Researcher: The target is FliW, a flagellar assembly factor from Eubacteriales, possibly just one domain of it.

Target sequence: MDTNQAELQNTETGVQNIIYFEEGILGFEDIKEYLLYHEEENGIIWSLQAAHSDIPSFVVVDPYPIVNDYSPVFPQSELDYFGETDAENLCVLAVAVIKPNLSESVINLKAPIVIDVNTKKAKQIILENSDYPIRYPLFSDKR

Starting minibinder, 79 residues: MEEKEKEEIRKRLEGFKKAKIYVNIKFGKFKFVLVFDFSKEEAKELLEELLESLEELKEYYESKGYEVSISIEVKEVEN

Backbone model:
């Protein structure tokens, strides 16, 4: 288990670790507080759930094992949100859409979610100057 | 996945009003655990789509030299 992801994880019986999005997430900008849940231990799929309502809920994944050369460059203006923190404290997740037809499942590499594991502050950052797609296949297959 | 295994899953799902289907996929260093919520009204069509997709995924990664392990667990969801 990645230590950064474990520190963000919530349990059904413990103290909740609220992840704070000052600007929210695209389409849900008014929702600021989320919980990150792991469906099964050691899996790659997580749920990012609005802390105080049933909606929204996002499926998110660690993009680095999936995309060998994923190397987003975050503008300093976006990183200023996190203050003075070491880069090793930042967890990067990609929003996913998982479908029963698994070949249609995609992840958004263009607008990753960045979370500081110590402060629990988070931001969805749009990589406007990158060629990363908003619909990258989660499972590689022929198209 | 053998047709007998698929039929066993279909039978288990038919016995439940609501279910969660856990799909464990492992190949190379990757482990994916996918969870699907199925209701009786939607279950057959979505299950067949999922089962077919899992076979296609397995064939694809095996053709790339991976050893692919897929297991499926069905759990009833109580009201």
């Amino acid at each position: 288990m990645d230590t950064n992801q474990a520190e963000l994880q919530n349990t059904e019986t413990g103290v909740q670790n609220i992840i704070y999005f000052e600007e929210g997430i695209l389409g849900f900008e008014d929702i600021k507080e989320y919980l990150l849940y792991h469906e099964e231990e050691n899996g790659i799929i997580w749920s990012l759930q609005a802390a105080h309502s049933d909606i929204p809920s996002f499926v998110v994944v660690d993009p680095y094992p999936i995309v060998n050369d994923y190397s987003p460059v975050f503008p300093q203006s976006e990183l200023d949100y996190f203050g003075e923190t070491d880069a090793e404290n930042l967890c990067v997740l990609a929003v996913a859409v998982i479908k029963p037809n698994l070949s249609e499942s995609v992840i958004n590499l263009k607008a990753p979610i960045v979370i500081d594991v110590n402060t629990k502050k988070a931001k969805q950052i749009i990589l406007e100057n990158s060629d990363y797609p908003i619909r990258y296949p989660l499972f590689s297959d022929k198209r | 996945m053998e047709e007998k295994e698929k039929e066993e899953i279909r039978k288990r799902l038919e016995g439940f009003k609501k279910a969660k289907i856990y799909v464990n996929i492992k190949f190379g260093k990757f482990k994916f655990v996918l969870v699907f919520d199925f209701s009786k009204e939607e279950a057959k069509e979505l299950l067949e789509e999922l089962l077919e997709s899992l076979e296609e995924l397995k064939e694809y990664y095996e053709s790339k030299g991976y050893e692919v392990s897929i297991s499926i667990e069905v759990k009833e969801v109580e009201n």

What site does the binder cover?

Modeller: A surface combining the target's hydrophobic Ile44, Pro65, Ile98, Pro100, Leu102 and Phe139 with its acidic Glu39 and Glu40. The binder meets it with its second strand and second helix. Every structure and binding outcome here is a computational prediction, not a measurement.

Researcher: With the start as the running best, what about changing the binder's Leu34 to Ile, Val35 to Tyr and Leu50 to Ile?

Modeller: That mutant is predicted to bind worse. The two leucines rested against the target's Leu102, and Val35 against its Glu39. The mutant has no reliable placement, so no single edit can be blamed.

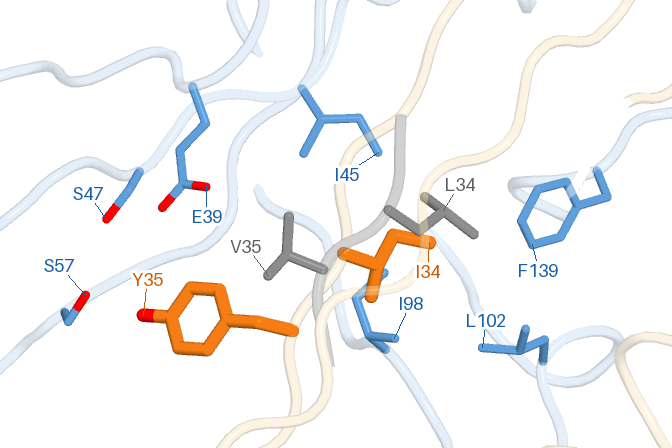
Leu34 to Ile and Val35 to Tyr near target Glu39, Leu102 and Phe139, with old side chains gray, new ones orange and target residues blue. In every panel, a dashed line is a polar contact in that particular model; the text follows the consensus of the predictions, so the two can differ.

Researcher: Phe30 to Ala with Leu50 to Tyr?

Modeller: The modelled interface deteriorates. Phe30 covered the target's Pro65, and Leu50 its Pro100 and Leu102. The new contacts are uncertain, but alanine may cover too little, or tyrosine may crowd its neighbours.

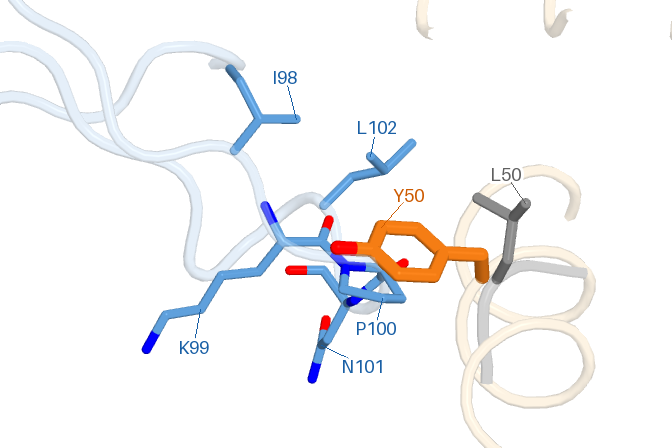
Leu50 to Tyr, overlaid on the earlier pose, near target Pro100 and Leu102.

Researcher: Val35 to Pro alone?

Modeller: It is predicted to improve binding and becomes the running best. This second-strand position leaves the target's Glu39 and grazes its Ile45 and Val59. Binder Lys31 gains a hydrogen bond to the backbone of target Glu41, while binder Leu34 loses target Leu102. Proline's constrained backbone may reseat the strand.

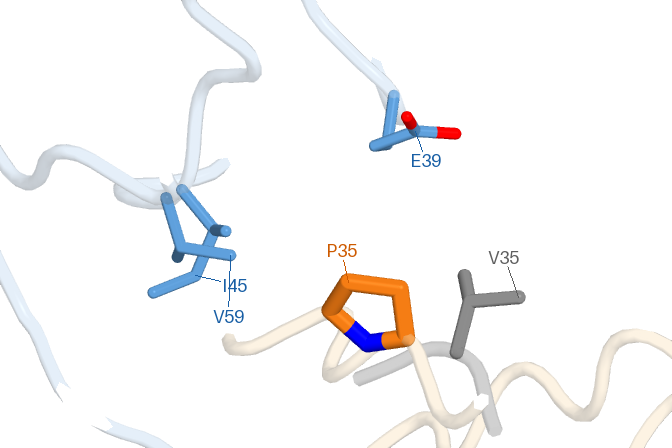
Val35 to Pro near target Glu39, Ile45 and Val59.

Researcher: How do Lys6 to Leu and Phe36 to Tyr fare?

Modeller: Predicted affinity is far lower. Lys6 had no lasting contact, whereas Phe36 lay along the target's Ile98, Lys99 and Pro100. Burying a hydroxyl against that loop could be costly, though the pose is unresolved and neither edit is isolated.

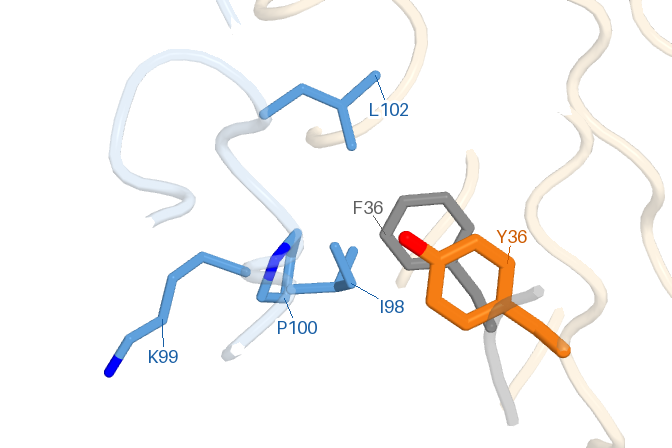
Phe36 to Tyr near target Ile98, Lys99 and Pro100.

Researcher: Lys31 to Tyr and Val33 to Tyr?

Modeller: The modelled interface deteriorates sharply. Lys31 formed a salt bridge with target Glu40, and Val33 touched target Glu39 and Glu40. No dependable pose emerges; losing a positive charge and adding bulk may both suit this acidic patch poorly.

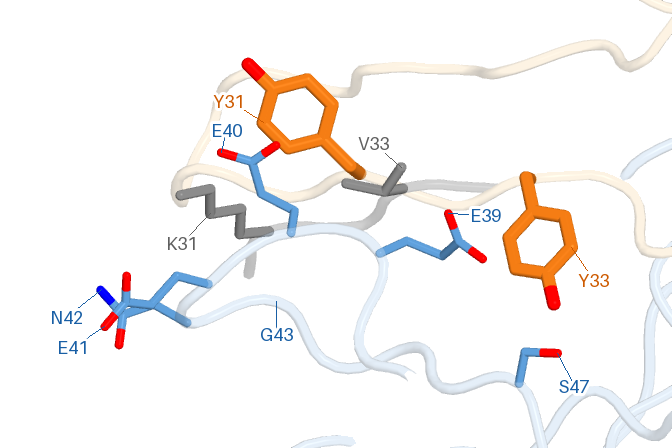
Lys31 to Tyr and Val33 to Tyr, overlaid on the earlier pose, near target Glu39 and Glu40.

Researcher: What about Phe30 to Met, Val33 to Gly and Glu49 to Ile?

Modeller: Together they are predicted to impair binding greatly. Phe30 met the target's Ile44 and Pro65, Val33 its acidic pair, and Glu49 its Pro100 and Asn101. The replacements cannot be placed reliably, leaving the cause unexplained.

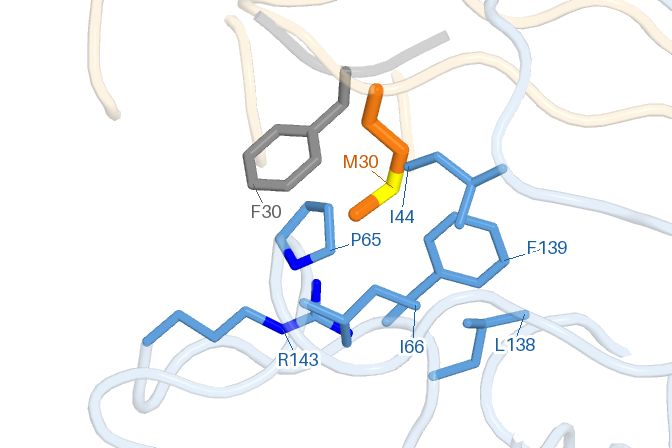
Phe30 to Met, overlaid on the earlier pose, near target Ile44 and Pro65.

Researcher: Lys31 to Tyr, Leu50 to Ile and Tyr61 to Gln?

Modeller: This mutant is predicted to bind far worse. Its pose is uncertain, but it removes Lys31's salt bridge and may disturb both Leu50's packing and Tyr61's hydrogen bond to the backbone of target Ser140.

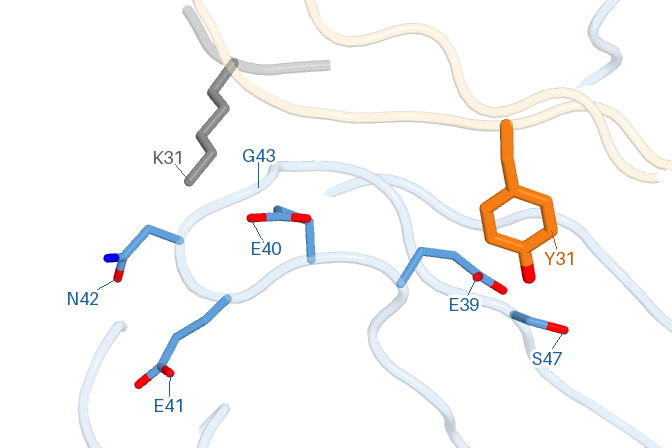
Lys31 to Tyr, overlaid on the earlier pose, near target Glu40 and Glu41.

Researcher: And Val33 to Leu with Tyr61 to Phe?

Modeller: Predicted affinity is much lower. Phenylalanine lacks the hydroxyl for that bond to target Ser140, and leucine adds bulk where valine met target Glu39 and Glu40. Without a trustworthy pose, either could be responsible.

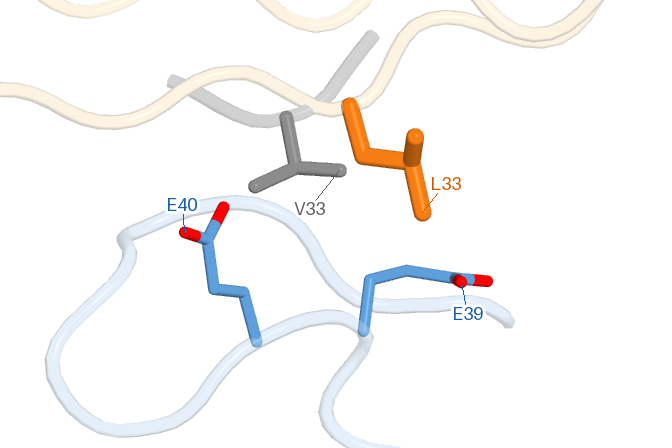
Val33 to Leu near target Glu39 and Glu40.

Researcher: Ile25 to Leu, Leu34 to His and Glu49 to Asp?

Modeller: The modelled interface deteriorates severely. Leu34 sat among the target's Ile45, Ile98 and Phe139, where polar histidine may fit badly. However, Ile25 also brushed the target's Phe139, Glu49 met its Pro100 and Asn101, and the new contacts are unknown.

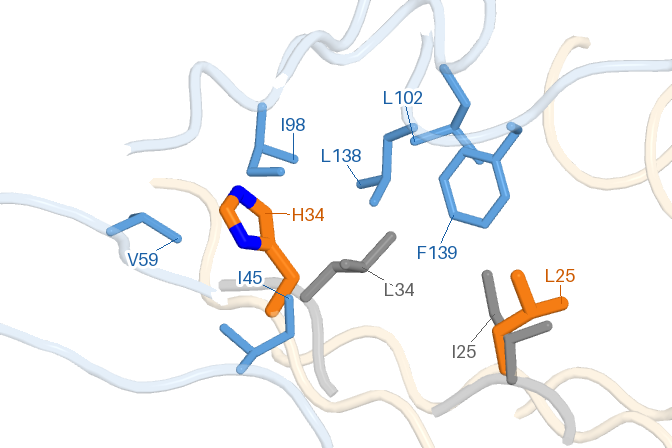
Leu34 to His and Ile25 to Leu, overlaid on the earlier pose, near target Ile45, Ile98 and Phe139.

Researcher: What about Phe30 to Met, Leu46 to Asn and Glu49 to Ile?

Modeller: Predicted affinity is higher, and all three join the running best. Met30 keeps the target's Pro65 and exchanges its Ile44 for Ile66. On the binder's second helix, Asn46 still meets target Pro100, and Ile49 target Pro100 and Asn101. Isoleucine may suit the proline ring better than glutamate, but no edit earns the credit alone.

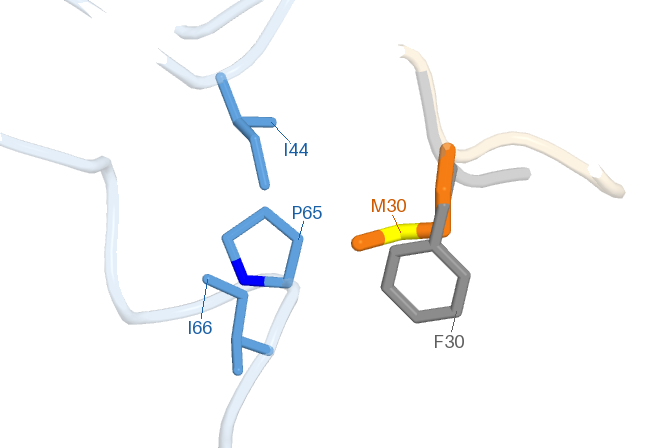
Phe30 to Met near target Ile44, Pro65 and Ile66.

Researcher: Ile25 to Met, Leu50 to Met and Leu57 to Val?

Modeller: They are predicted to impair binding severely. Each original residue touched the target's Leu102, Phe139 or both. The mutant's placement is unclear, but since all three remain hydrophobic, shape probably matters here.

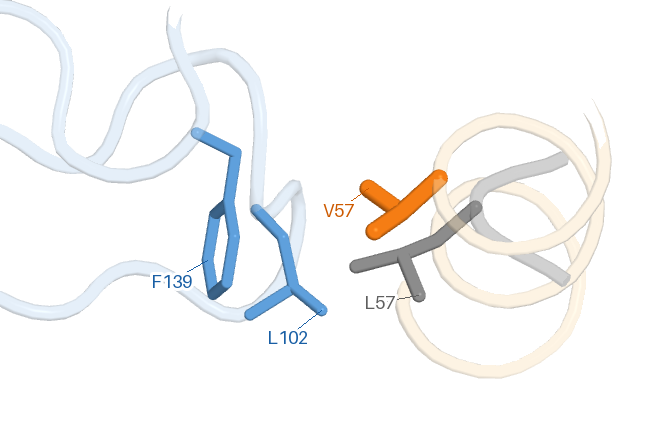
Leu57 to Val near target Leu102 and Phe139.

Researcher: Val33 to Gly alone?

Modeller: Predicted affinity is about the same, so the running best stands. Glycine only skims the target's Glu39, Glu40 and Ile45, suggesting valine's packing on the glutamates is dispensable here. This mutant differs from the earlier Met30, Gly33 and Ile49 combination only by Asn46, so that binder residue appears to help in this setting.

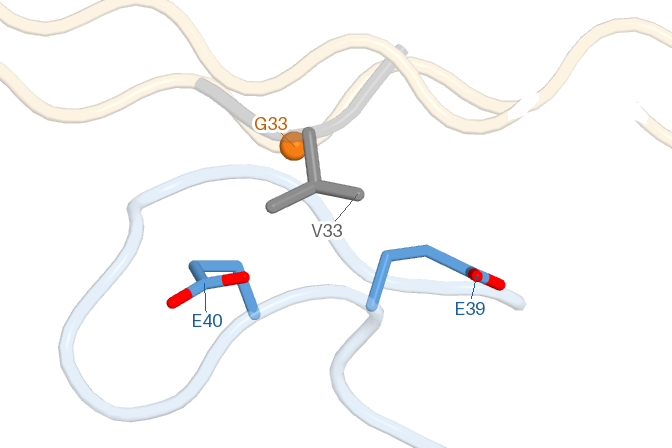
Val33 to Gly near target Glu39 and Glu40.

Researcher: How do Asn24 to Leu, Met30 to Ile and Tyr61 to Asn fare?

Modeller: That mutant is predicted to bind much worse. Asn24 hardly reached the target's Glu40, while Met30 lay on its Pro65 and Ile66. Asn61 may be too short to reach target Ser140, though no firm pose confirms this.

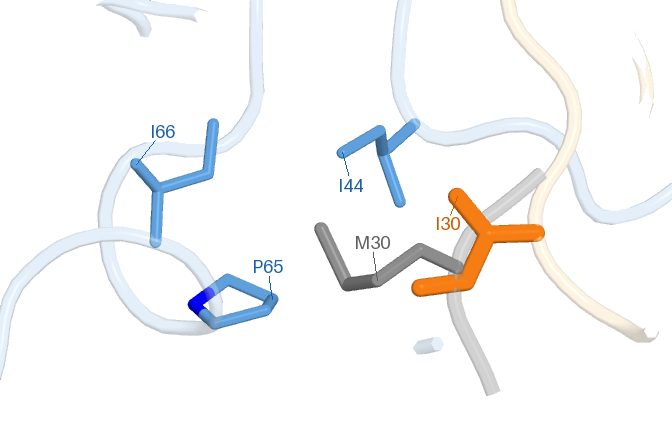
Met30 to Ile near target Ile44, Pro65 and Ile66.

Researcher: Phe38 to Met, Ile49 to Trp and Ser53 to Phe?

Modeller: The modelled interface deteriorates greatly. Phe38 and Ile49 touched target Pro100, and Ser53 hydrogen-bonded to the backbone of target Leu102. The new arrangement is unresolved, but phenylalanine's side chain cannot make that bond, and two large rings may crowd the helix face.

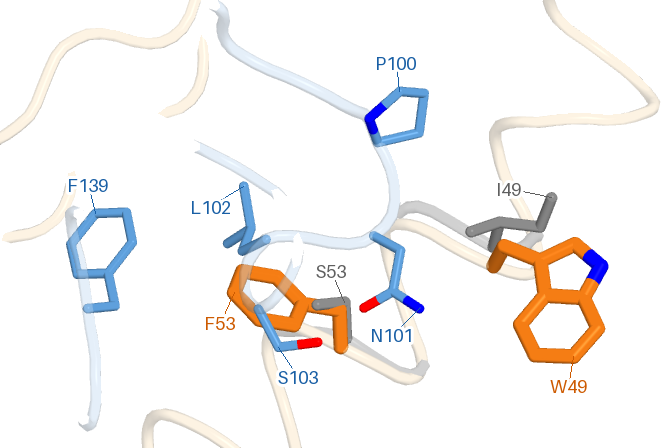
Ser53 to Phe and Ile49 to Trp, overlaid on the earlier pose, near target Pro100, Asn101 and Leu102.

Researcher: Phe38 to Tyr with Leu57 to Trp?

Modeller: Predicted affinity is far lower. Leu57 fitted against target Leu102 and Phe139, where tryptophan may be too big, and Tyr38 adds a hydroxyl to a ring that met target Pro100. Neither can be positioned with confidence.

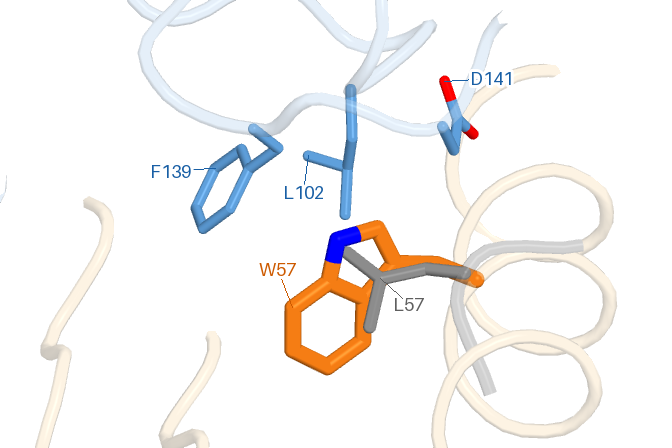
Leu57 to Trp near target Leu102 and Phe139.

Researcher: Phe32 to Val?

Modeller: It is predicted to impair binding. The ring spanned the target's Ile44, Ile45, Leu138 and Phe139; valine reaches only the isoleucines. Binder Tyr61 gains a hydrogen bond to target Ser140, apparently too little to offset the lost packing.

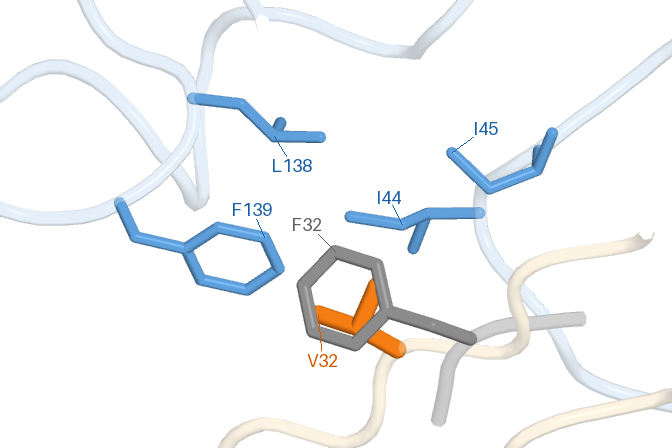
Phe32 to Val near target Ile44, Ile45, Leu138 and Phe139.

Researcher: And Phe27 to Ile with Val33 to Gly?

Modeller: The modelled interface improves, making this the running best. On the binder's first strand, Ile27 meets target Phe139, where Phe27 had no lasting contact. Gly33 trades packing on the target's glutamates for a backbone-to-backbone hydrogen bond with its Asn42. Since glycine alone changed little, Ile27 probably supplies the gain, perhaps jointly with it.

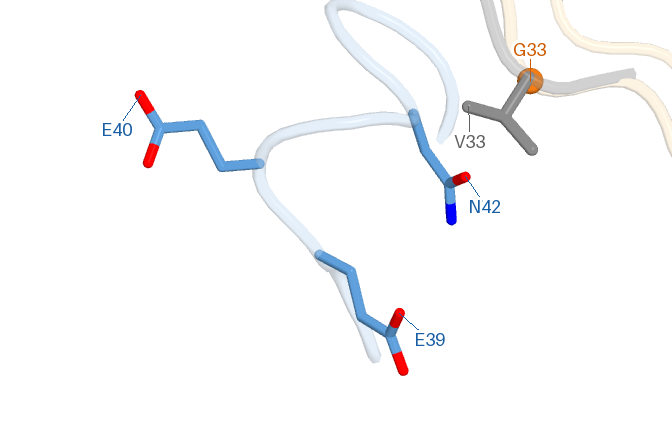
Val33 to Gly near target Glu39, Glu40 and Asn42.

Researcher: Glu2 to Ser and Pro35 to Val?

Modeller: Predicted binding is essentially unchanged, and neither is kept. Binder position 2 makes no steady contact either way, while Val35 swaps the target's Val59 for Glu39. Binder Ser53 gains a hydrogen bond to target Asn101, but binder Gly33, Leu34 and Phe36 lose target Asn42, Phe139 and Pro100, respectively. Proline's earlier advantage may therefore depend on its surroundings.

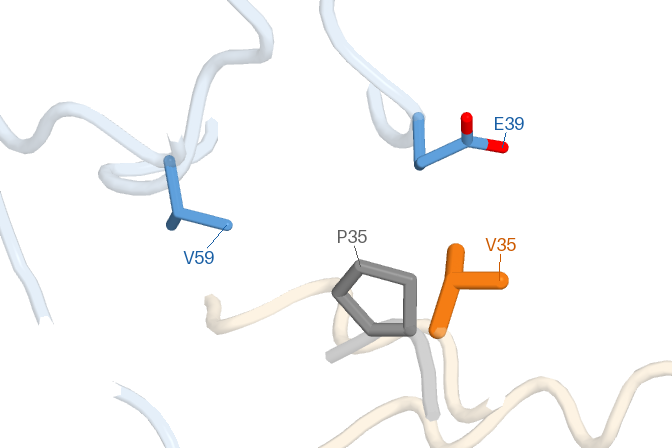
Pro35 to Val near target Glu39 and Val59.

Researcher: Which design is best overall?

Modeller: The one carrying Phe27 to Ile, Phe30 to Met, Val33 to Gly, Val35 to Pro, Leu46 to Asn and Glu49 to Ile. It is predicted to bind far better than the start, with a confidently modelled interface.

Its sequence: MEEKEKEEIRKRLEGFKKAKIYVNIKIGKMKFGLPFDFSKEEAKENLEILLESLEELKEYYESKGYEVSISIEVKEVEN

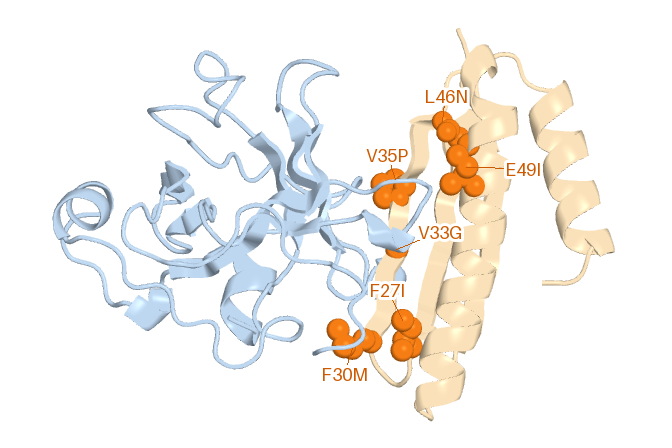
The final complex, with the target pale blue, the binder pale orange and side chains differing from the start as orange spheres.

Researcher: What does this target want from a binder?

Modeller: The predictions favor a strand with hydrophobic anchors: a large ring at 32 spanning target Ile44 and Phe139, leucine at 34 against target Ile45 and Ile98, and phenylalanines at 36 and 38 on target Pro100. Binder Lys31 and Gly33 add backbone hydrogen bonds, and Ile27 adds packing on target Phe139.

On the binder's helix, they favor Asn46 and Ile49 beside target Pro100, in combination with Met30 on the strand, and leucines at 50, 54 and 57 around target Leu102. Small Ser53 and long Tyr61 offer hydroxyls to the target's backbone.

They disfavor shrinking binder Phe32. Less certainly, because those edits came in groups, they also argue against tyrosine at 31, added polarity at 34, 36 or 38, bulky rings at 49, 50, 53 or 57, and replacing Tyr61.